# Editing a nanobody against a Saccharothrix histidine kinase-like protein

The target, a histidine kinase-like protein from Saccharothrix (possibly one domain of it): MYSERHPRDPARGHDTVVLVMEDHDCPPGPEVASWLRNRVDGRSDRDALRVGVVVGELLDNAWRHGGPPYVLELTTDAWTGTVTVRVRDHTPRHAARWRLGAGLLIVDGLVEQWGVVSAAANTTVWAKVRFDD

The starting nanobody, numbered sequentially along its chain: QVQLQESGGGLVQPGGSLRLSCAASGSTSSIILMGWYRQAPGKQRELVAAISSKGNTYYADSVKGRFTISRDNAKNTVYLQMNSLKPEDTAVYYCTARTVSDFEDYWGQGTQVTVSS

All structures and outcomes here are computed predictions, not experimental measurements.

Mutant 1 is I32L/I51L/R98G. The binder's Ile32, in CDR1, rests on target Gly109 and Leu110, while Ile51 (CDR2) and Arg98 (CDR3) graze target Leu105 and Ile106, respectively. With these edits, predicted association seems to deteriorate, so the starting design remains the parent sequence. No reliable pose emerges to show which edit is responsible.

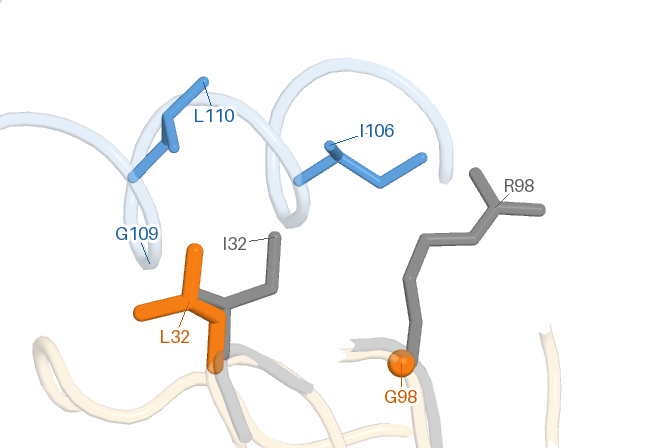
I32L and R98G near target Ile106, Gly109 and Leu110, with old side chains gray, new ones orange and target residues blue. Each close-up shows one of several predicted models, with close polar atoms joined by dashes; some don't hold up in repeat predictions, and the text doesn't count them.

Mutant 2 is L33V, in CDR1, where leucine lies against target Leu105. As long as this edit is included, the binder is predicted to outbind the parent sequence, and it is kept. Val33 touches target Ile106 as well as Leu105, suggesting that the shorter, β-branched side chain fits this helix better.

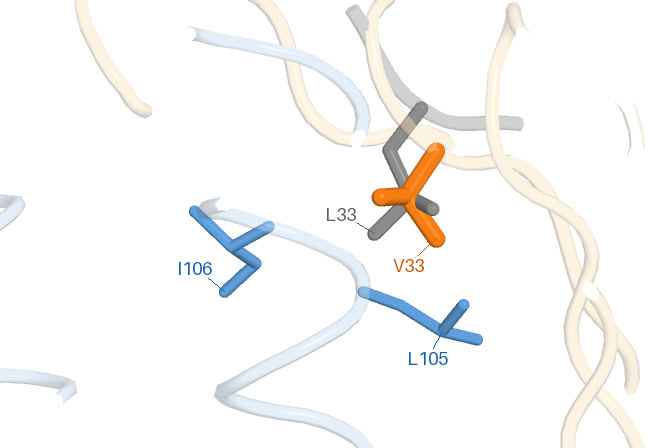
L33V beside target Leu105 and Ile106.

Mutant 3 is T57V, in CDR2, where threonine only brushes target Leu100 and Leu105. If the binder takes on this edit, its modelled engagement will likely be preserved. Valine, nearly the same shape, makes the same marginal contacts, so the hydroxyl appears unimportant. Thr57 stays.

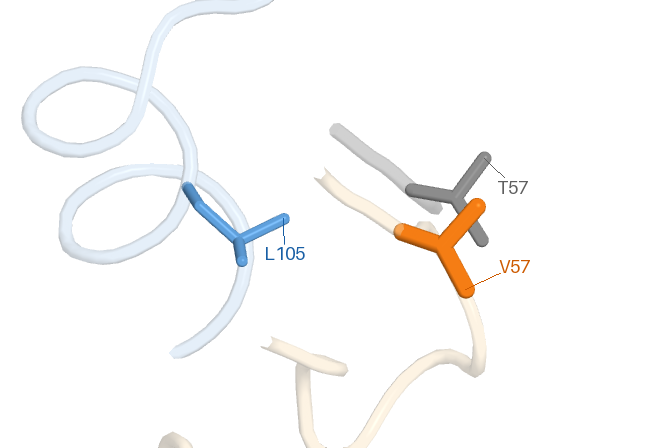
T57V beside target Leu105.

Mutant 4 is A50I/S101G/F103W. Ala50 in CDR2 grazes target Leu105; in CDR3, Ser101 has no steady partner and Phe103 covers target Leu49, Val53 and Leu110. Predicted binding after these edits deteriorates sharply, and they are dropped. The binder has no dependable placement. Added bulk or a looser CDR3 could be the cause, but the edits cannot be separated.

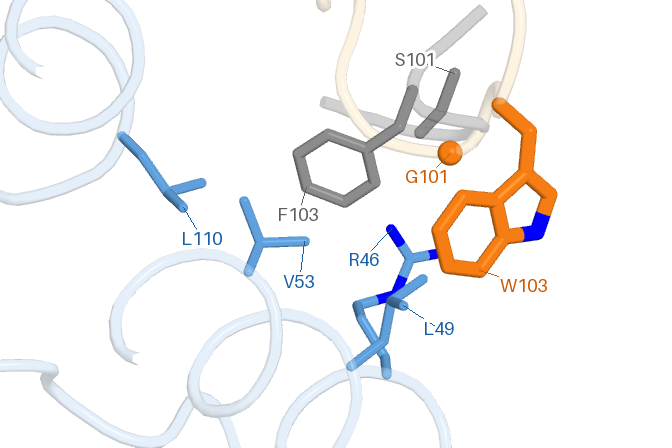
F103W and S101G near target Arg46, Leu49, Val53 and Leu110.

Mutant 5 is V33D/A50G/K54L. Val33 sits on target Leu105 and Ile106, and Ala50 skims that same leucine. Lys54 in CDR2 leans on target Asp108 and hydrogen-bonds to the backbone of Asp108, Val111 and Glu112. With these edits, computed association seems to deteriorate greatly, and the parent sequence stands. No credible pose remains, plausibly because a carboxylate faces hydrophobic residues and leucine's side chain cannot donate hydrogen bonds.

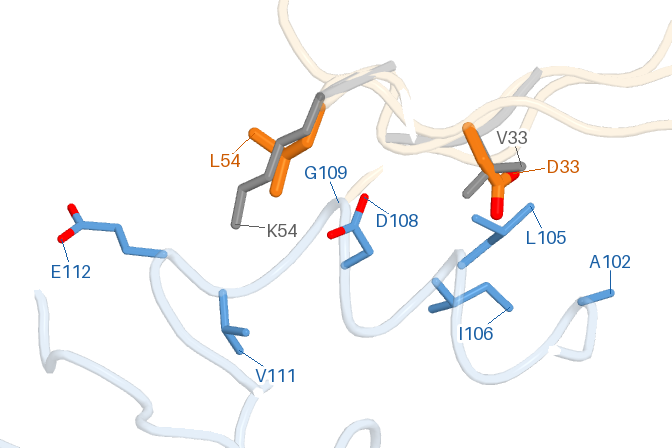
K54L and V33D near target Leu105, Ile106, Asp108, Val111 and Glu112.

Mutant 6 is S53R, in CDR2, where serine scarcely reaches target Gly109. As long as it carries this edit, the binder is expected to outbind the parent sequence, so S53R goes forward. Arg53 lies against target Gly109 and hydrogen-bonds to its backbone, while binder Lys54 gains a salt bridge to target Asp108. Glycine leaves its backbone accessible, which probably suits a long hydrogen-bond donor.

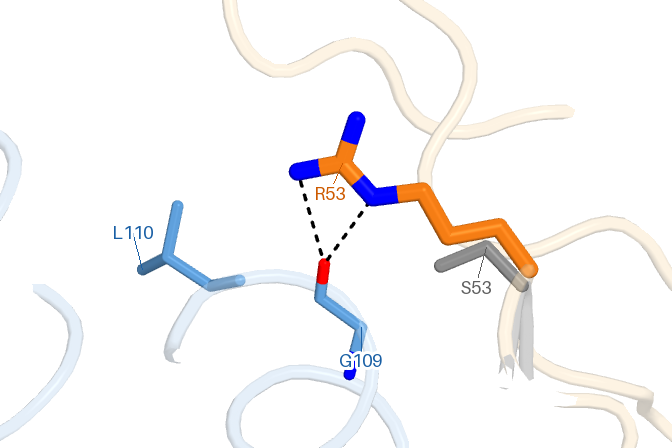
S53R beside target Gly109 and Leu110.

Mutant 7 is T28V/R98K/F103Y. Thr28 in CDR1 makes no lasting contact, Arg98 grazes target Ile106, and Phe103 touches target Leu49, Arg50, Val53 and Leu110. If the binder takes on these edits, its engagement is predicted to be enhanced, and all are kept. Lys98 settles against target Ile106, and Tyr103 retains target Leu49 and Val53 while hydrogen-bonding to Glu57. Either could explain the gain, whereas Val28 still has no steady partner.

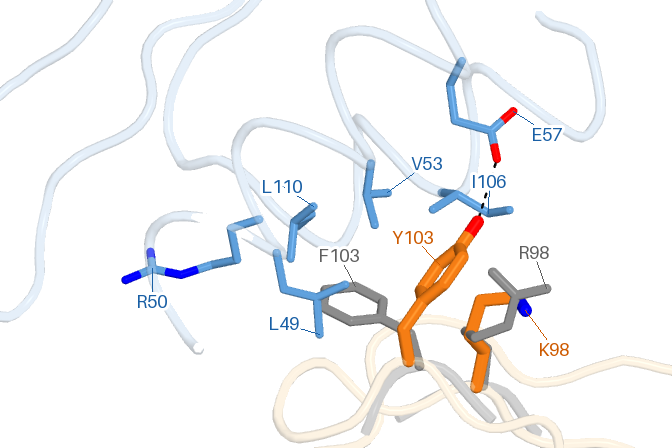
F103Y and R98K near target Leu49, Val53, Glu57 and Ile106.

Mutant 8 is I32T/R53S/S101Y. Ile32 covers target Gly109 and Leu110, Arg53 bonds to that glycine's backbone, and Ser101 now brushes target Leu49. Modelled binding after these edits deteriorates severely, and none is kept. There is no trustworthy pose. Reverting Arg53 presumably gives up its earlier gain, but serine there was compatible with a pose before, so the other edits probably contribute.

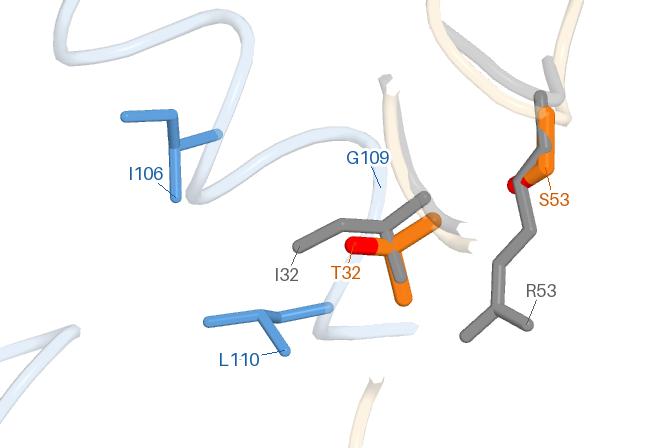
I32T and R53S near target Ile106, Gly109 and Leu110.

Mutant 9 is R53K/D102A/Y103W. Arg53 holds target Gly109, Asp102 in CDR3 grazes target Leu49, and Tyr103 meets target Leu49, Val53 and Glu57. With these edits, predicted association seems to weaken, leaving the parent sequence unchanged. Lys53 and Trp103 keep the packing but lose the hydrogen bonds to target Gly109 and Glu57, and Ala102 makes no steady contact. The lost bonds are a likely cost.

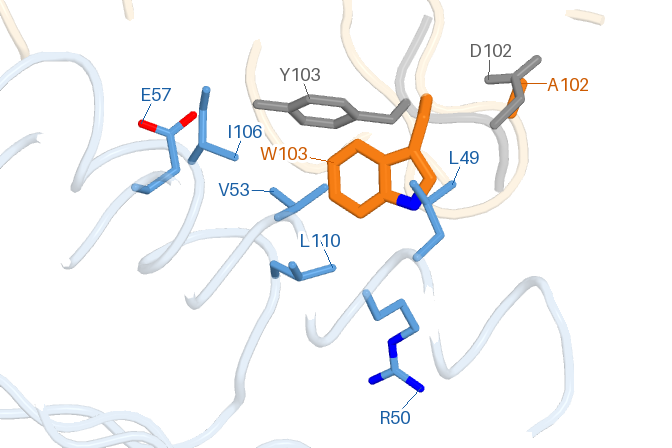
Y103W and D102A near target Leu49, Val53 and Glu57.

Mutant 10 is S52M, in CDR2, where serine tucks against target Leu105 and hydrogen-bonds to Asp108. As long as this edit is included, the binder is predicted to fall far short of the parent sequence, so Ser52 stays. No convincing pose survives. Methionine cannot replace the hydroxyl's bond and is probably too large for the space.

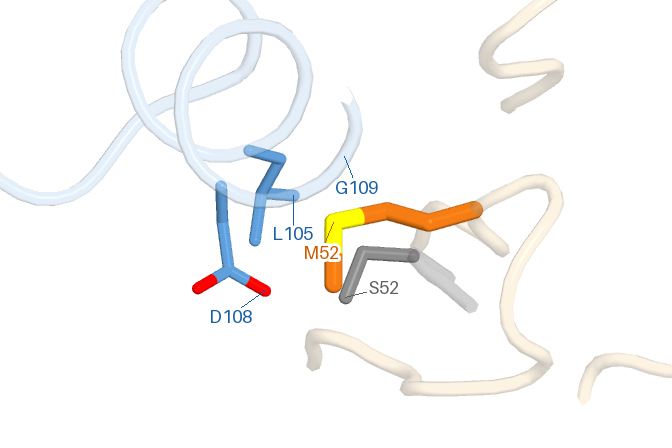
S52M beside target Leu105, Asp108 and Gly109.

Mutant 11 is I32F/V100L/D102N. Ile32 rests on target Gly109 and Leu110, Val100 in CDR3 shares that leucine, and Asp102 skims target Leu49. If the binder takes on these edits, its computed engagement will likely be preserved, and the parent sequence is retained. Phe32 additionally reaches target Ile106, while binder Leu100 and Asn102 behave like their predecessors. However, Val33 loses target Ile106 and Tyr103 its bond to target Glu57, so gains and losses may cancel.

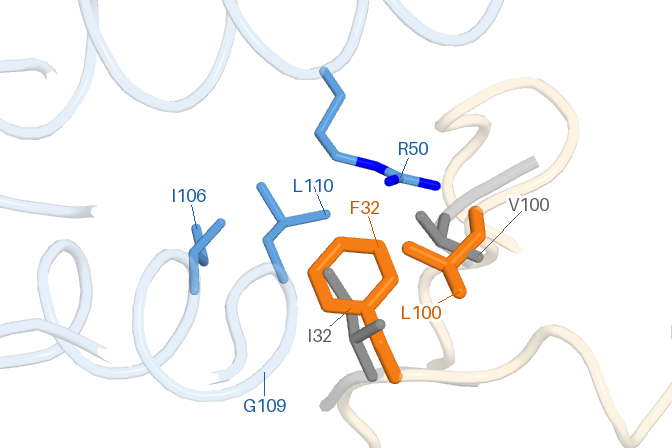
I32F and V100L near target Ile106, Gly109 and Leu110.

Mutant 12 is S52K/R53S/Y58N, all in CDR2. Ser52 and Arg53 hydrogen-bond to target Asp108 and Gly109, respectively, and Tyr58 lies over target Gly101 and Ala102. Predicted binding after these edits deteriorates steeply, and they are discarded. The binder cannot be placed reliably. Lysine may crowd position 52, as methionine seems to, though the other edits could share the blame.

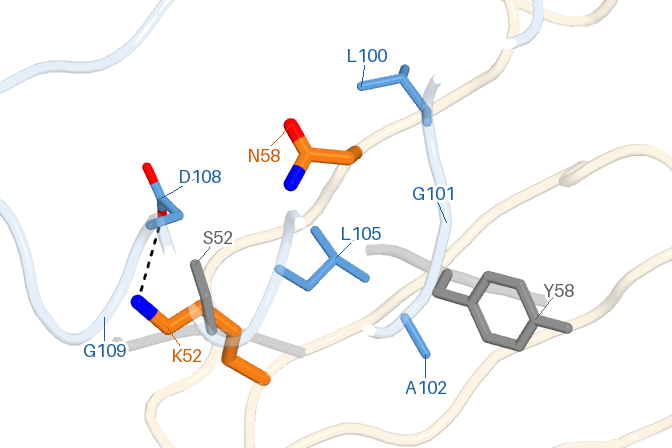
S52K and Y58N near target Gly101, Ala102, Leu105 and Asp108.

Mutant 13 is Y58K, replacing only the ring over target Gly101 and Ala102. With this edit, modelled association seems to deteriorate, and it is not kept. Lys58 touches the same residues, so the contacts alone do not explain the loss. A charged side chain may simply suit this nonpolar patch poorly.

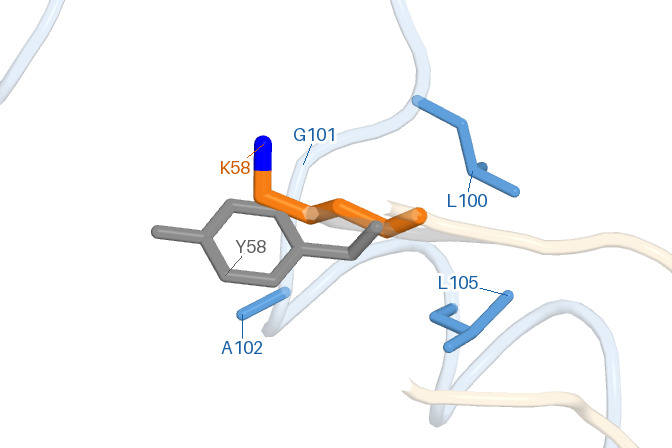
Y58K beside target Leu100, Gly101, Ala102 and Leu105.

Mutant 14 is Y58I/V100E/D102S. Tyr58 covers target Gly101 and Ala102, Val100 touches target Leu110, and Asp102 brushes target Leu49. As long as these edits are included, the binder is expected to outbind the parent sequence, and all go forward. Ile58 extends its contacts to target Leu100 and Leu105, Glu100 trades its packing for a salt bridge to target Arg50, and Ser102 has no steady partner. Both the broader hydrophobic contact and the charge pair could contribute.

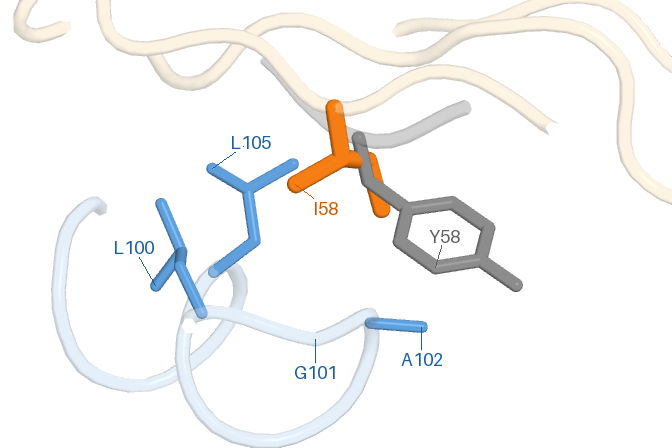
Y58I beside target Leu100, Gly101, Ala102 and Leu105.

Mutant 15 is V33T/I58V/Y103V. Val33 sits on target Leu105 and Ile106, and Ile58 spans target Leu100, Gly101, Ala102 and Leu105. Tyr103 now covers target Leu49, Val53 and Leu110, without the Glu57 bond. If the binder takes on these edits, its engagement is predicted to be impaired, so the parent sequence stands. Thr33 loses target Ile106, Val58 loses target Ala102, and Val103 only grazes target Leu49. Thinner hydrophobic packing is the likely reason.

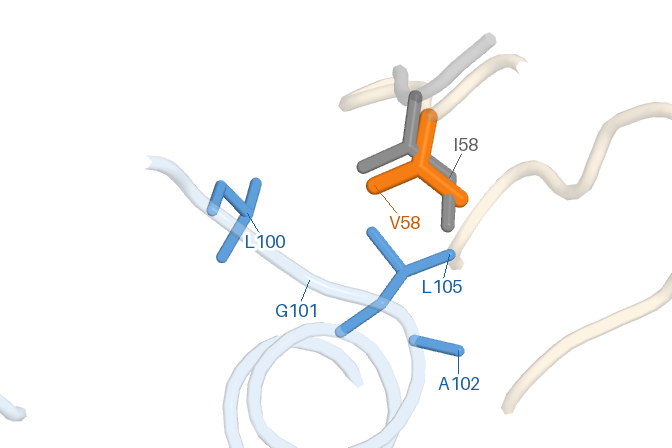
I58V beside target Leu100, Gly101, Ala102 and Leu105.

Mutant 16 is N56S, in CDR2, where asparagine presses against target Asp108 and hydrogen-bonds to it. Predicted binding after this edit remains comparable, and Asn56 stays. Ser56 keeps the bond without the packing, and binder Lys54 no longer rests on target Glu112. The hydrogen bond may matter more here than size.

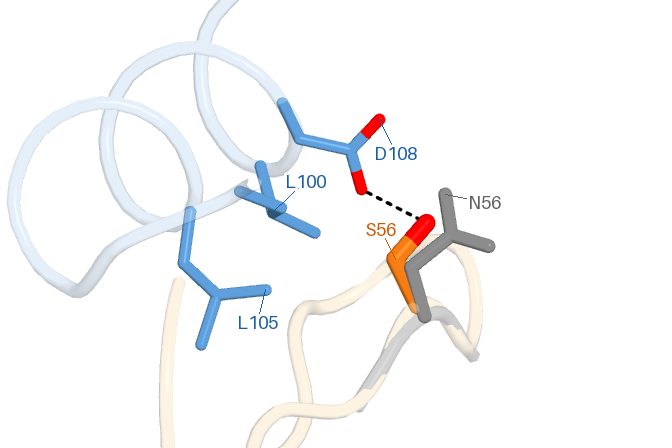
N56S beside target Leu100, Leu105 and Asp108.

The best design is mutant 14, carrying T28V/L33V/S53R/Y58I/R98K/V100E/D102S/F103Y. It is predicted to bind far better than the starting nanobody, with a confidently modelled interface.

Its sequence: QVQLQESGGGLVQPGGSLRLSCAASGSVSSIIVMGWYRQAPGKQRELVAAISRKGNTIYADSVKGRFTISRDNAKNTVYLQMNSLKPEDTAVYYCTAKTESSYEDYWGQGTQVTVSS

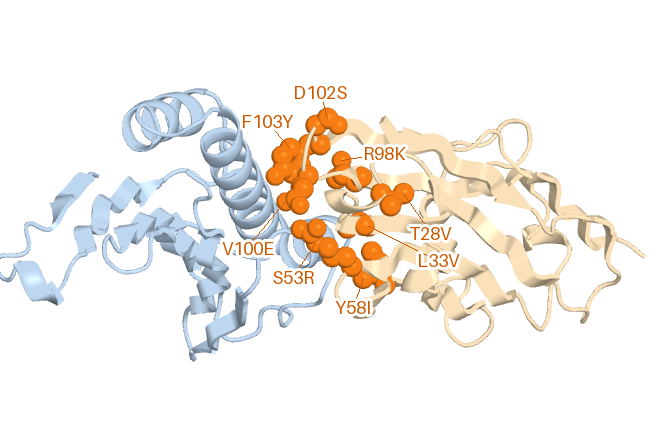
The final complex, with the target pale blue, the binder pale orange and side chains that differ from the start as orange spheres.

The predictions favor a binder that covers the target helix around Leu105, Ile106, Gly109 and Leu110 with hydrophobic side chains. On the binder, that means isoleucine or possibly phenylalanine at 32, valine at 33, and isoleucine at 58, which also reaches the adjoining target loop. Lys98 adds packing against target Ile106, and Tyr103 extends the cover to target Leu49 and Val53.

Around target Asp108 and its neighboring backbone, they favor hydrogen-bond donors from CDR2: a small serine at 52, arginine at 53, lysine at 54, and asparagine or serine at 56. Binder Glu100 offers target Arg50 a complementary charge. Of the retained edits, only L33V and S53R show a predicted benefit in isolation.

The clearest things to avoid are bulk at binder position 52 and lysine at 58. Less certainly, because these edits come in combinations, the predictions also disfavor polar residues at 32 or 33, and tryptophan or valine at 103.